# Side-chain edits in a minibinder against an ornithine cyclodeaminase/mu-crystallin family protein

The starting design is a 64-residue, three-helix minibinder whose first and third helices lie against a helical surface of the target, an ornithine cyclodeaminase/mu-crystallin family sequence from Musaceae. All structures and effects on binding described here come from computation, not experiment.

Target sequence: MGNSYSSVEEEKRLNHQLDFCTDLLRELKRKISEAERDGDGKFKKRLKRDKEKYLTTAGKLCDCTEEYERMEAAYDDLRKQKAAMEAEAARLVEEVRSLEKGKRDDDNKAADEDKPDEDPSSGCIIS

Starting binder: LRYFRLVWRFILRVNRIDGPVNEKDVNAAVAFFEREAATAPGEDAEEARRALKTFKRLVKKLRQ

In silico complex, binder last:
């Protein structure tokens, strides 16, 4: 159970998440329109599916506390998967560079990448 | 934070994936928040006003 002082911070977080989700909606609608104009039905179908998946995850944020916690976990997992893919790409670039110029010495520093995440926009029941 | 959570539900309702926003639903959502801001007790009315402001801003983004 949360304490009262987190309500102001939660509102700020929800506001930012709402802006972020809305910006993504706008971008996806724009890209779908561009794909329709260009006649790329396969690309359009993929963008619509990705939009629907994201909206489904975010759109349950007001159902209940348990749903809120599950949605946060799912959203955080998706964000971690994205970060992991970006980190893997960066490692592959570094491996190529190391093979060309000698191996970089990053063995002691990391078994893992850092996990800078933004909190998901999952929410609780609407009263 | 009940009103802020309703903002997303209204955004999803007014939004059409391959068309412009449903303006009748936008007007209905605005009317809901305005009614709550006029009738709810103190802090709830303040939240409703902030949520309305956010909703209008987000709808504007969806329009362009």
């Amino acid at each position: 159970m949360g304490n009262s002082y987190s309500s102001v911070e939660e509102e700020k977080r929800l506001n930012h998440q709402l802006d972020f989700c809305t910006d993504l909606l706008r971008e996806l609608k724009r890209k779908i329109s561009e794909a329709e104009r260009d006649g790329d039905g396969k690309f359009k179908k993929r963008l619509k599916r990705d939009k629907e998946k994201y909206l489904t995850t975010a759109g349950k944020l007001c159902d209940c506390t348990e749903e809120y916690e599950r949605m946060e976990a799912a959203y955080d997992d998706l964000r971690k998967q994205k970060a992991a893919m970006e980190a893997e790409a960066a490692r592959l670039v570094e491996e190529v560079r190391s093979l060309e110029k000698g191996k970089r010495d990053d063995d002691n520093k990391a078994a893992d990448e850092d996990k800078p995440d933004e909190d998901p926009s999952s929410g609780c029941i609407i009263s | 934070l009940r009103y802020f959570r309703l903002v997303w539900r209204f955004i999803l309702r007014v939004n059409r994936i391959d068309g412009p926003v449903n303006e009748k639903d936008v007007n209905a959502a605005v009317a809901f928040f305005e009614r709550e801001a006029a009738t709810a007790p103190g802090e709830d009315a303040e939240e409703a006003r902030r949520a309305l402001k956010t909703f209008k801003r987000l709808v504007k983004k969806l329009r362009q």

Binder Val7, Trp8 and Leu58 gather around target Leu18, while binder Arg50, Arg57 and Lys61 form salt bridges along the target's acidic stripe of Glu11, Asp19 and Asp23. Each mutant is compared with the parent, the best design so far, and every edit is in the binder.

## Leu1Glu, Val7Leu and Leu62His

Leu1 rests on target Glu10, Glu11 and Leu14, Val7 on target Leu18, and Leu62 on target Thr22. The mutant is predicted to bind far more loosely. No reliable pose emerges; repulsion between the new glutamate and the target's glutamates is one possible cause.

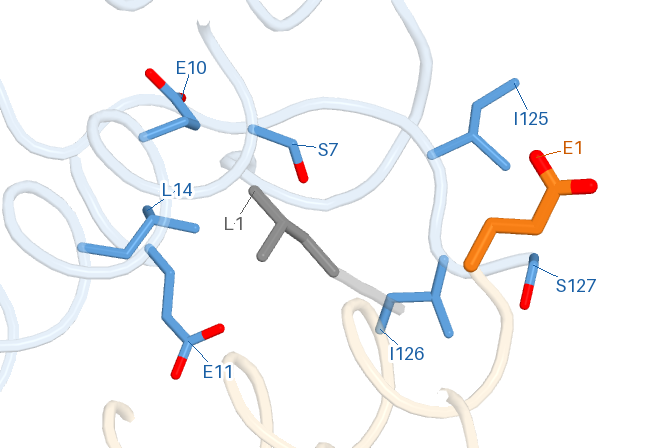
Leu1Glu overlaid on the parent's pose near target Glu10, Glu11 and Leu14, with the old side chain gray, the new orange and target residues blue. Each close-up shows one of several predicted models, with close polar atoms joined by dashes; the text follows the consensus of the predictions, so the two can differ.

## Leu1Phe and Phe4Leu

Leu1 and Phe4 both touch target Glu11. Exchanging them likely leaves binding unchanged. In a shifted pose, Phe1 adds target Ser7 and Leu4 adds target Leu14, suggesting that either hydrophobic arrangement fits.

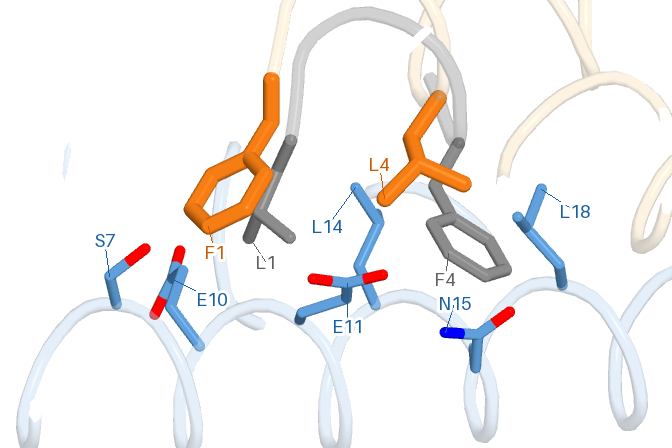
Leu1Phe and Phe4Leu beside target Ser7, Glu10, Glu11 and Leu14.

## Trp8Phe, Asn15Ala and Ala37Ile

Trp8 lies against target Leu18, Cys21 and Leu25, Asn15 hydrogen-bonds to target Lys29, and Ala37 makes no lasting contact. These edits leave predicted affinity about the same. The binder moves and Ala15 loses the hydrogen bond, but Phe8 meets target Gln17, Leu18, Leu61 and Cys62, perhaps compensating.

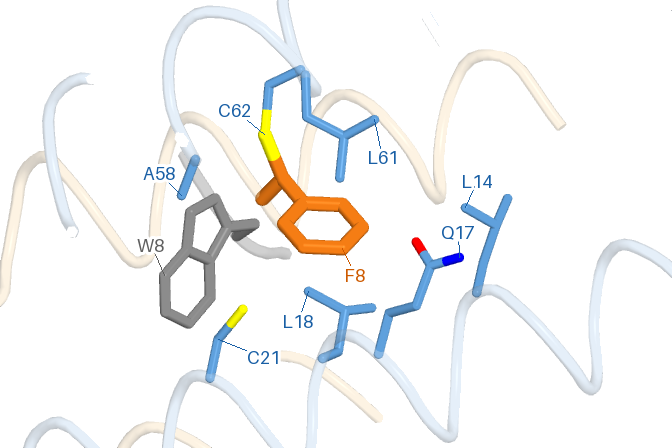
Trp8Phe among target Gln17, Leu18, Leu61 and Cys62.

## Arg2Leu, Arg5Tyr and Arg9Met

Of these arginines, only Arg5 grazes the target, at Glu10. Against the parent, the mutant ranks far lower for predicted binding. Its placement is uncertain, and although the old contacts offer no explanation, losing positive charge near an acidic surface may matter.

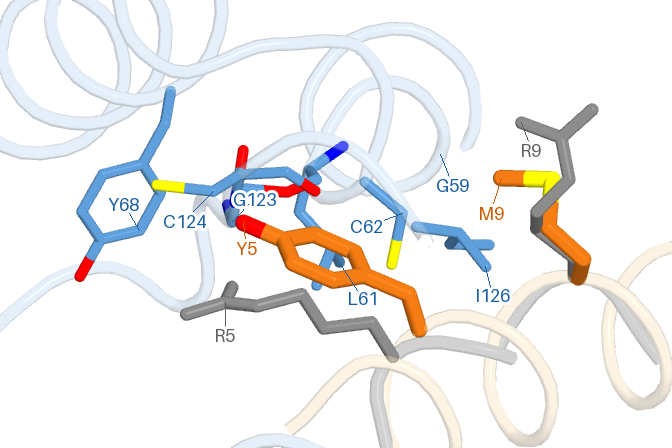
Arg5Tyr and Arg9Met overlaid on the parent's pose near target Leu61, Cys62 and Tyr68.

## Arg5Tyr, Arg9Gln and Leu12Asn

Arg5 brushes target Glu10, while Arg9 and Leu12 have no steady partners. The mutant is predicted to bind about as tightly as the parent. In a new pose, Tyr5 reaches target Leu14, Cys62, Glu67 and Met71, Gln9 meets target Tyr75, and Asn12 meets target Leu55. Arg5Tyr alone therefore seems unlikely to explain the preceding loss.

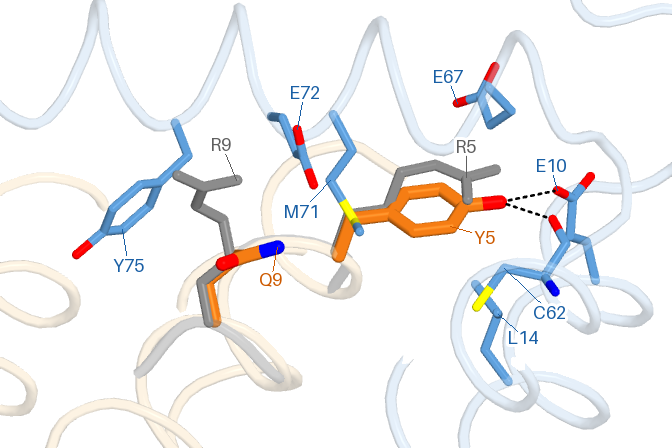
Arg5Tyr and Arg9Gln near target Cys62, Met71 and Tyr75, with the parent overlaid on the new pose.

## Arg5Glu and Gly19Asn

Arg5 is peripheral, and the backbone of Gly19 hydrogen-bonds to target Lys29. The likely result is no change in binding. Although the pose shifts, Glu5 finds no stable partner and Asn19 keeps the bond, presumably because it needs only the backbone.

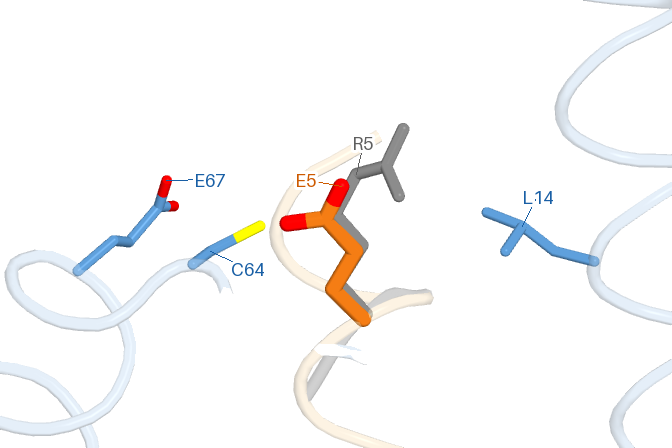
Arg5Glu near target Leu14, Cys64 and Glu67, with the parent overlaid on the new pose.

## Trp8Phe and Leu58Asp

Trp8 and Leu58 share target Leu18, and Leu58 also covers target Asp19 and Thr22. Introducing both edits sharply decreases predicted affinity. No dependable pose remains. Since Trp8Phe was tolerated earlier, suspicion falls on Asp58, which would put a carboxylate beside both a leucine and an aspartate.

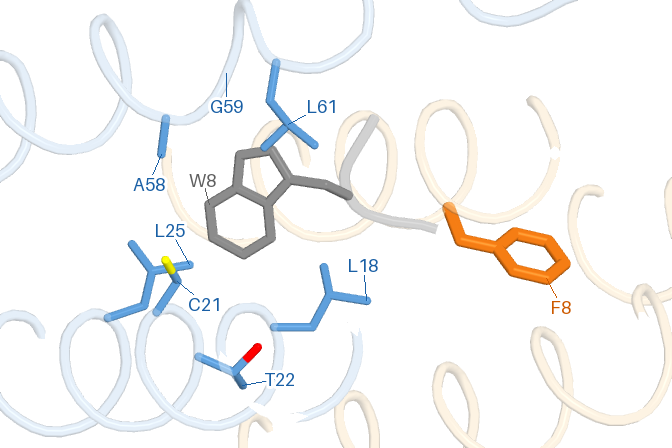
Trp8Phe overlaid on the parent's pose near target Leu18, Cys21 and Leu25.

## Leu1Glu, Arg5Met and Leu58Lys

Leu1 and Arg5 adjoin target Glu10, and Leu58 lies over target Leu18, Asp19 and Thr22. This mutant ranks far below the parent for predicted binding. The model cannot place it confidently. Charge at position 58 may spoil hydrophobic packing, though the recurring Leu1Glu is also a suspect.

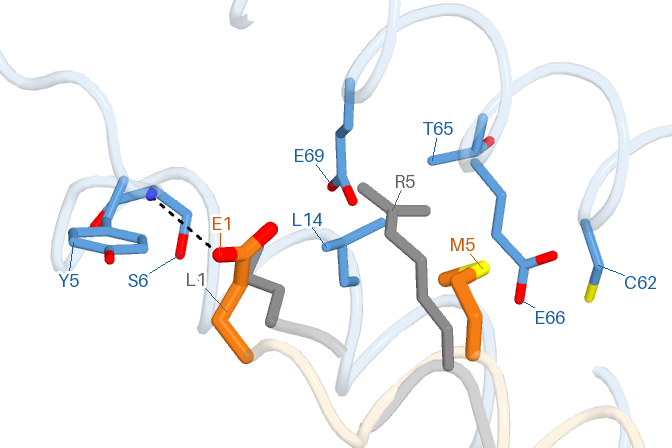
Arg5Met and Leu1Glu near target Leu14, Cys62, Glu66 and Glu69.

## Arg2Pro, Phe4Arg and Leu12Tyr

Only Phe4 has a steady partner, target Glu11. The sequence carrying these edits is predicted to bind more loosely. Its pose is unresolved; proline might disturb the start of the helix, but no edit can be singled out.

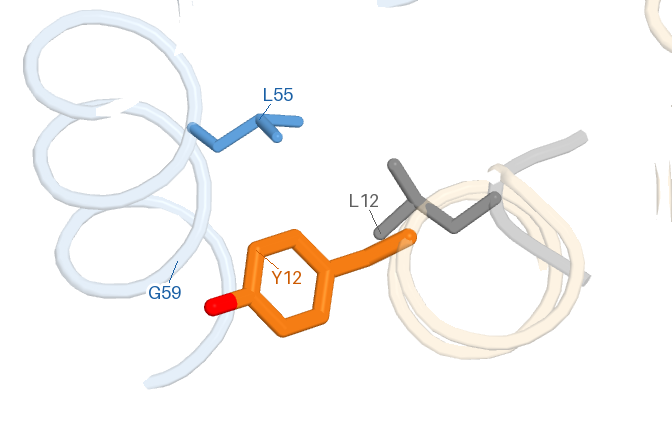
Leu12Tyr beside target Leu55 and Gly59.

## Arg2Ala, Leu12Ala and Arg57Phe

Arg2 and Leu12 lack steady contacts, whereas Arg57 hydrogen-bonds to target Asn15 and pairs with target Asp19. Binding is likely to be much worse. There is no trustworthy pose. Phenylalanine can supply neither polar interaction, although every mutant replacing Arg2 has also fared poorly.

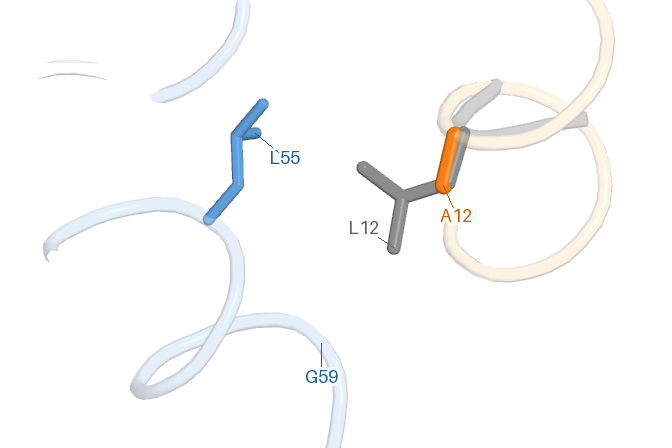
Leu12Ala overlaid on the parent's pose near target Leu55 and Gly59.

## Val7Ala, Ile17Glu and Ala28Glu

Val7 touches target Leu18, Ile17 touches target Ile32, and Ala28 has no regular partner. Together the edits greatly increase predicted affinity, and this mutant becomes the parent.

Ala7 and Glu28 make no steady contact, while Glu17 forms a backbone hydrogen bond with target Lys51. The binder settles into a different pose, giving up Trp8's contact with target Leu25 and the hydrogen bonds from Arg16 and Arg57. In exchange, Phe4 gains target Leu14, and Arg5 gains target Thr65 and a salt bridge to target Glu69. The benefit plausibly comes from this repositioning, whichever edit drives it.

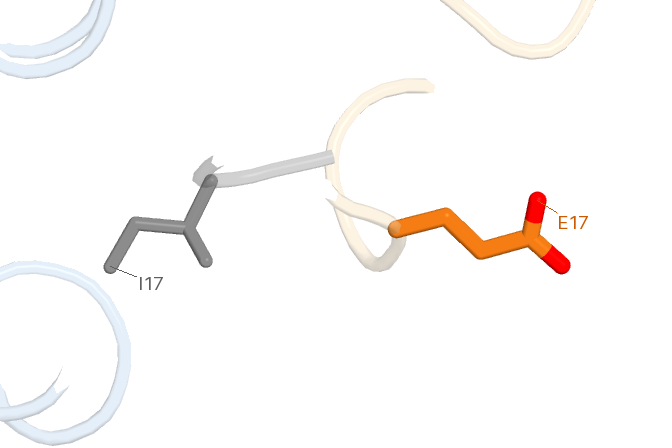
Ile17Glu, with the previous parent overlaid on the new pose and no target residue close enough to draw.

## Asn15His and Arg50Asn

Asn15 now touches target Leu25 and hydrogen-bonds to target Lys29 and, through the backbone, Lys51; Arg50 pairs with target Glu11. Against the new parent, the mutant ranks far lower for predicted binding. His15 loses the Lys29 bond, Asn50 offers only a hydrogen bond, and binder Glu17 loses its bond to target Lys51. The missing salt bridge or histidine's bulk could be responsible.

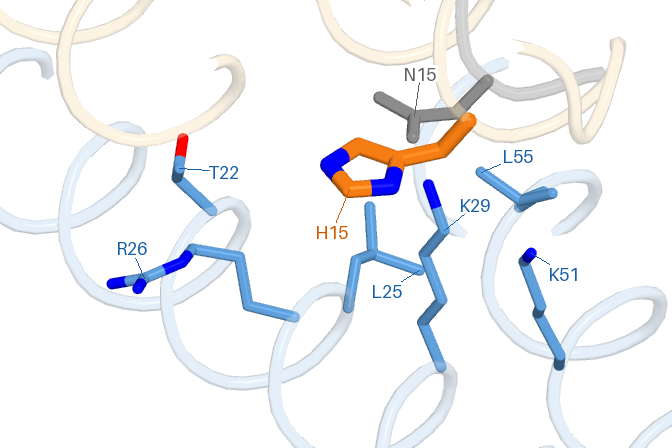
Asn15His among target Leu25, Arg26, Lys29 and Lys51.

## Phe4Ile, Arg9Ala and Leu58Met

Phe4 contacts target Glu11, Leu14 and Asn15, and Leu58 still covers target Leu18. Arg9 now lies on target Cys62 and pairs with target Asp63 and Glu66. The mutant is predicted to bind more loosely. Met58 keeps leucine's partners and Ile4 loses Glu11, but Ala9 forfeits its salt bridges, probably the greater cost.

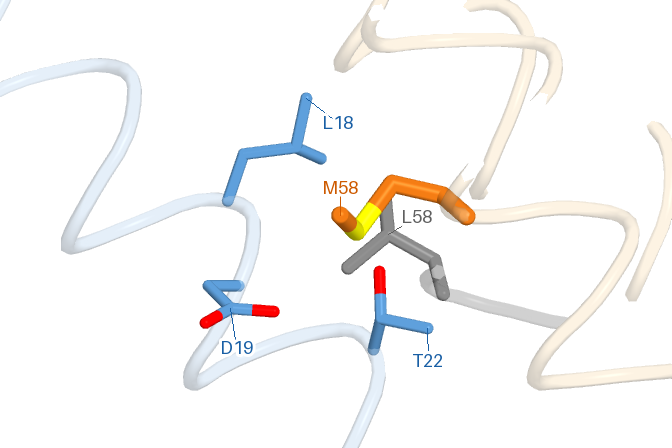
Leu58Met against target Leu18, Asp19 and Thr22.

## Arg9Lys, Asp18Pro and Thr54Ala

Arg9 bridges target Asp63 and Glu66, Asp18 pairs with target Lys48 and Lys51, and Thr54 hydrogen-bonds to target Asn15. The expected result is weaker binding. Lys9 retains Cys62 and Glu66 but not Asp63, while Pro18 and Ala54 merely graze the target. These polar losses probably add up.

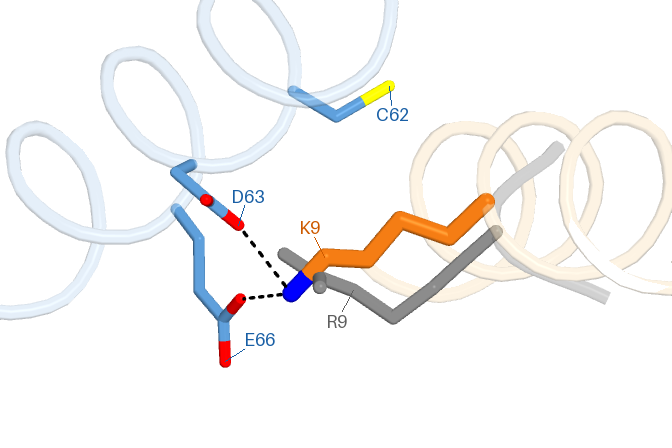
Arg9Lys beside target Cys62, Asp63 and Glu66.

## Arg9Val, Arg57Lys and Gln64Glu

Arg9 holds target Asp63 and Glu66, Arg57 pairs with target Asp19, and Gln64 skims target Arg26. These edits greatly decrease predicted affinity. Val9 keeps only Cys62, Lys57 scarcely reaches Asp19, and Glu64 has no steady partner. Charge alone may not suffice at position 57, where arginine reaches farther than lysine.

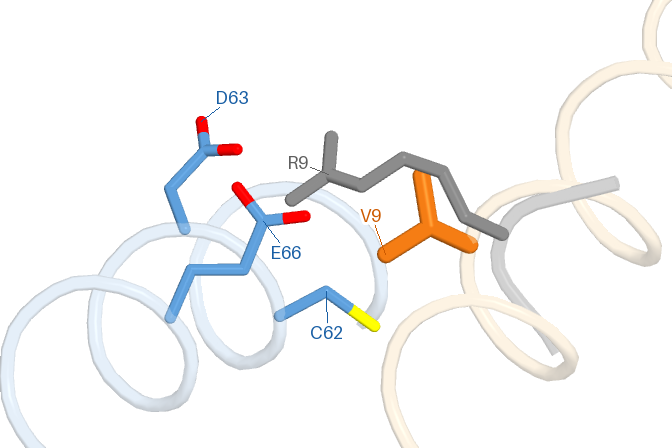
Arg9Val beside target Cys62, Asp63 and Glu66.

## Leu1Arg and Gln64Asp

Leu1 rests on target Glu10 and Glu11, and Gln64 lightly touches target Arg26. The mutant ranks about level with the parent for predicted binding. Neither new residue holds a contact, suggesting that the termini contribute little in this pose and that an acid at position 64 did not cause the preceding loss.

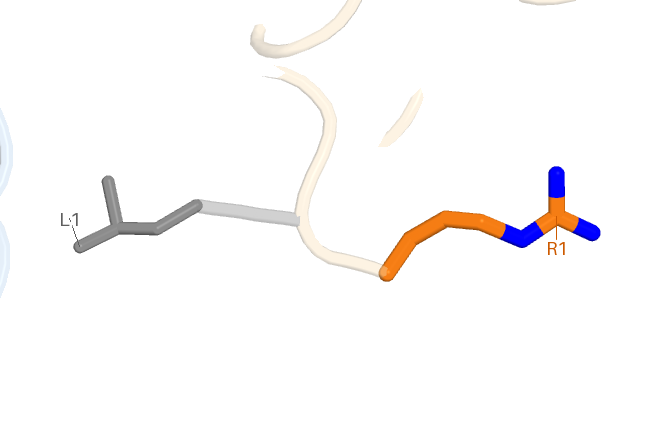
Leu1Arg, with the parent overlaid on the new pose and no target residue close enough to draw.

## Phe4Gln, Asn22Ser and Ala37Ile

Phe4 lies against target Glu11, Leu14 and Asn15; Asn22 and Ala37 have no steady partners. The mutant is predicted to bind more tightly and becomes the parent. Gln4 keeps only Glu11, Ser22 and Ile37 remain unengaged, and Thr54 loses its hydrogen bond. Binder Arg5, however, gains target Cys62 and hydrogen bonds to target Thr65, which may account for the improvement.

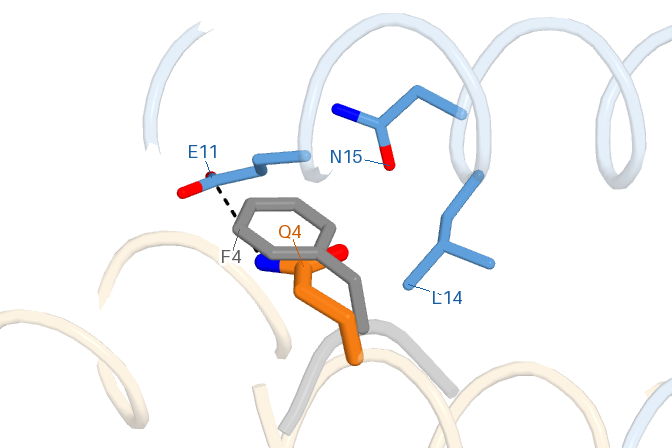
Phe4Gln near target Glu11, Leu14 and Asn15.

## Val14Leu and Asn15Ala

Val14 has no stable contact, while Asn15 engages target Leu25, Lys29 and Lys51. Binding is likely better, and both edits are retained. Leu14 just brushes target Lys29, and Ala15 keeps Leu25 and the backbone bond to Lys51. Binder Arg16 replaces Glu17 in bonding to Lys51, and hydrogen bonds appear from Leu1 to target Glu69 and from Trp8 to the backbone of target Ala58. A small residue at position 15 may allow closer seating, although Asn15Ala brought no gain with its earlier companions.

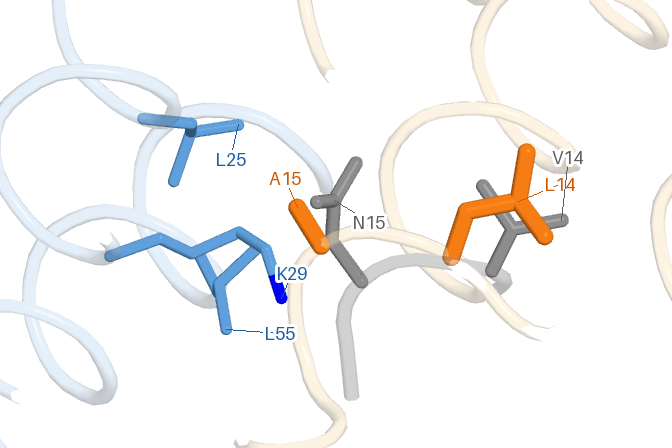
Asn15Ala and Val14Leu near target Leu25, Lys29 and Leu55.

## The resulting design

The best design carries Phe4Gln, Val7Ala, Val14Leu, Asn15Ala, Ile17Glu, Asn22Ser, Ala28Glu and Ala37Ile. Its interface is confidently modelled, and its predicted binding is far better than that of the starting design.

Final binder: LRYQRLAWRFILRLAREDGPVSEKDVNEAVAFFEREIATAPGEDAEEARRALKTFKRLVKKLRQ

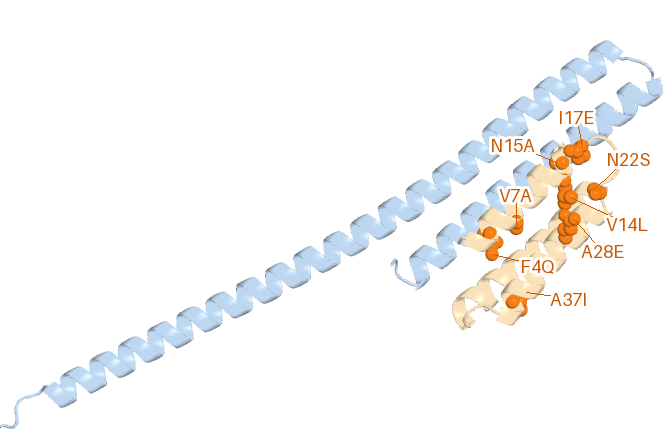
The final complex, with the target pale blue, the binder pale orange and side chains that differ from the start as orange spheres.

## What the target wants from a binder

The predictions favor a hydrophobic center bordered by complementary charges. An aromatic residue at binder position 8 sits among target Leu14, Leu18, Leu61 and Cys62, while leucines at 58 and 62 cover target Leu18, Thr22 and Leu25. Around them, binder Arg5 pairs with target Glu69, Arg9 with Asp63 and Glu66, Arg50 with Glu11, Arg57 with Asp19, and Lys61 with Asp19 and Asp23. The target's basic patch calls for the opposite chemistry: binder Asp18 pairs with Lys48 and Lys51, and nearby backbone groups bond to Lys29 and Lys51. Glutamine at binder position 4 and alanine at 15 suit the final pose.

The predictions disfavor charge at binder position 58, glutamate at 1, histidine at 15, and replacing the arginines at 2, 50 and 57 or, in the improved pose, at 9. Because every mutant combines edits, these preferences remain inferences.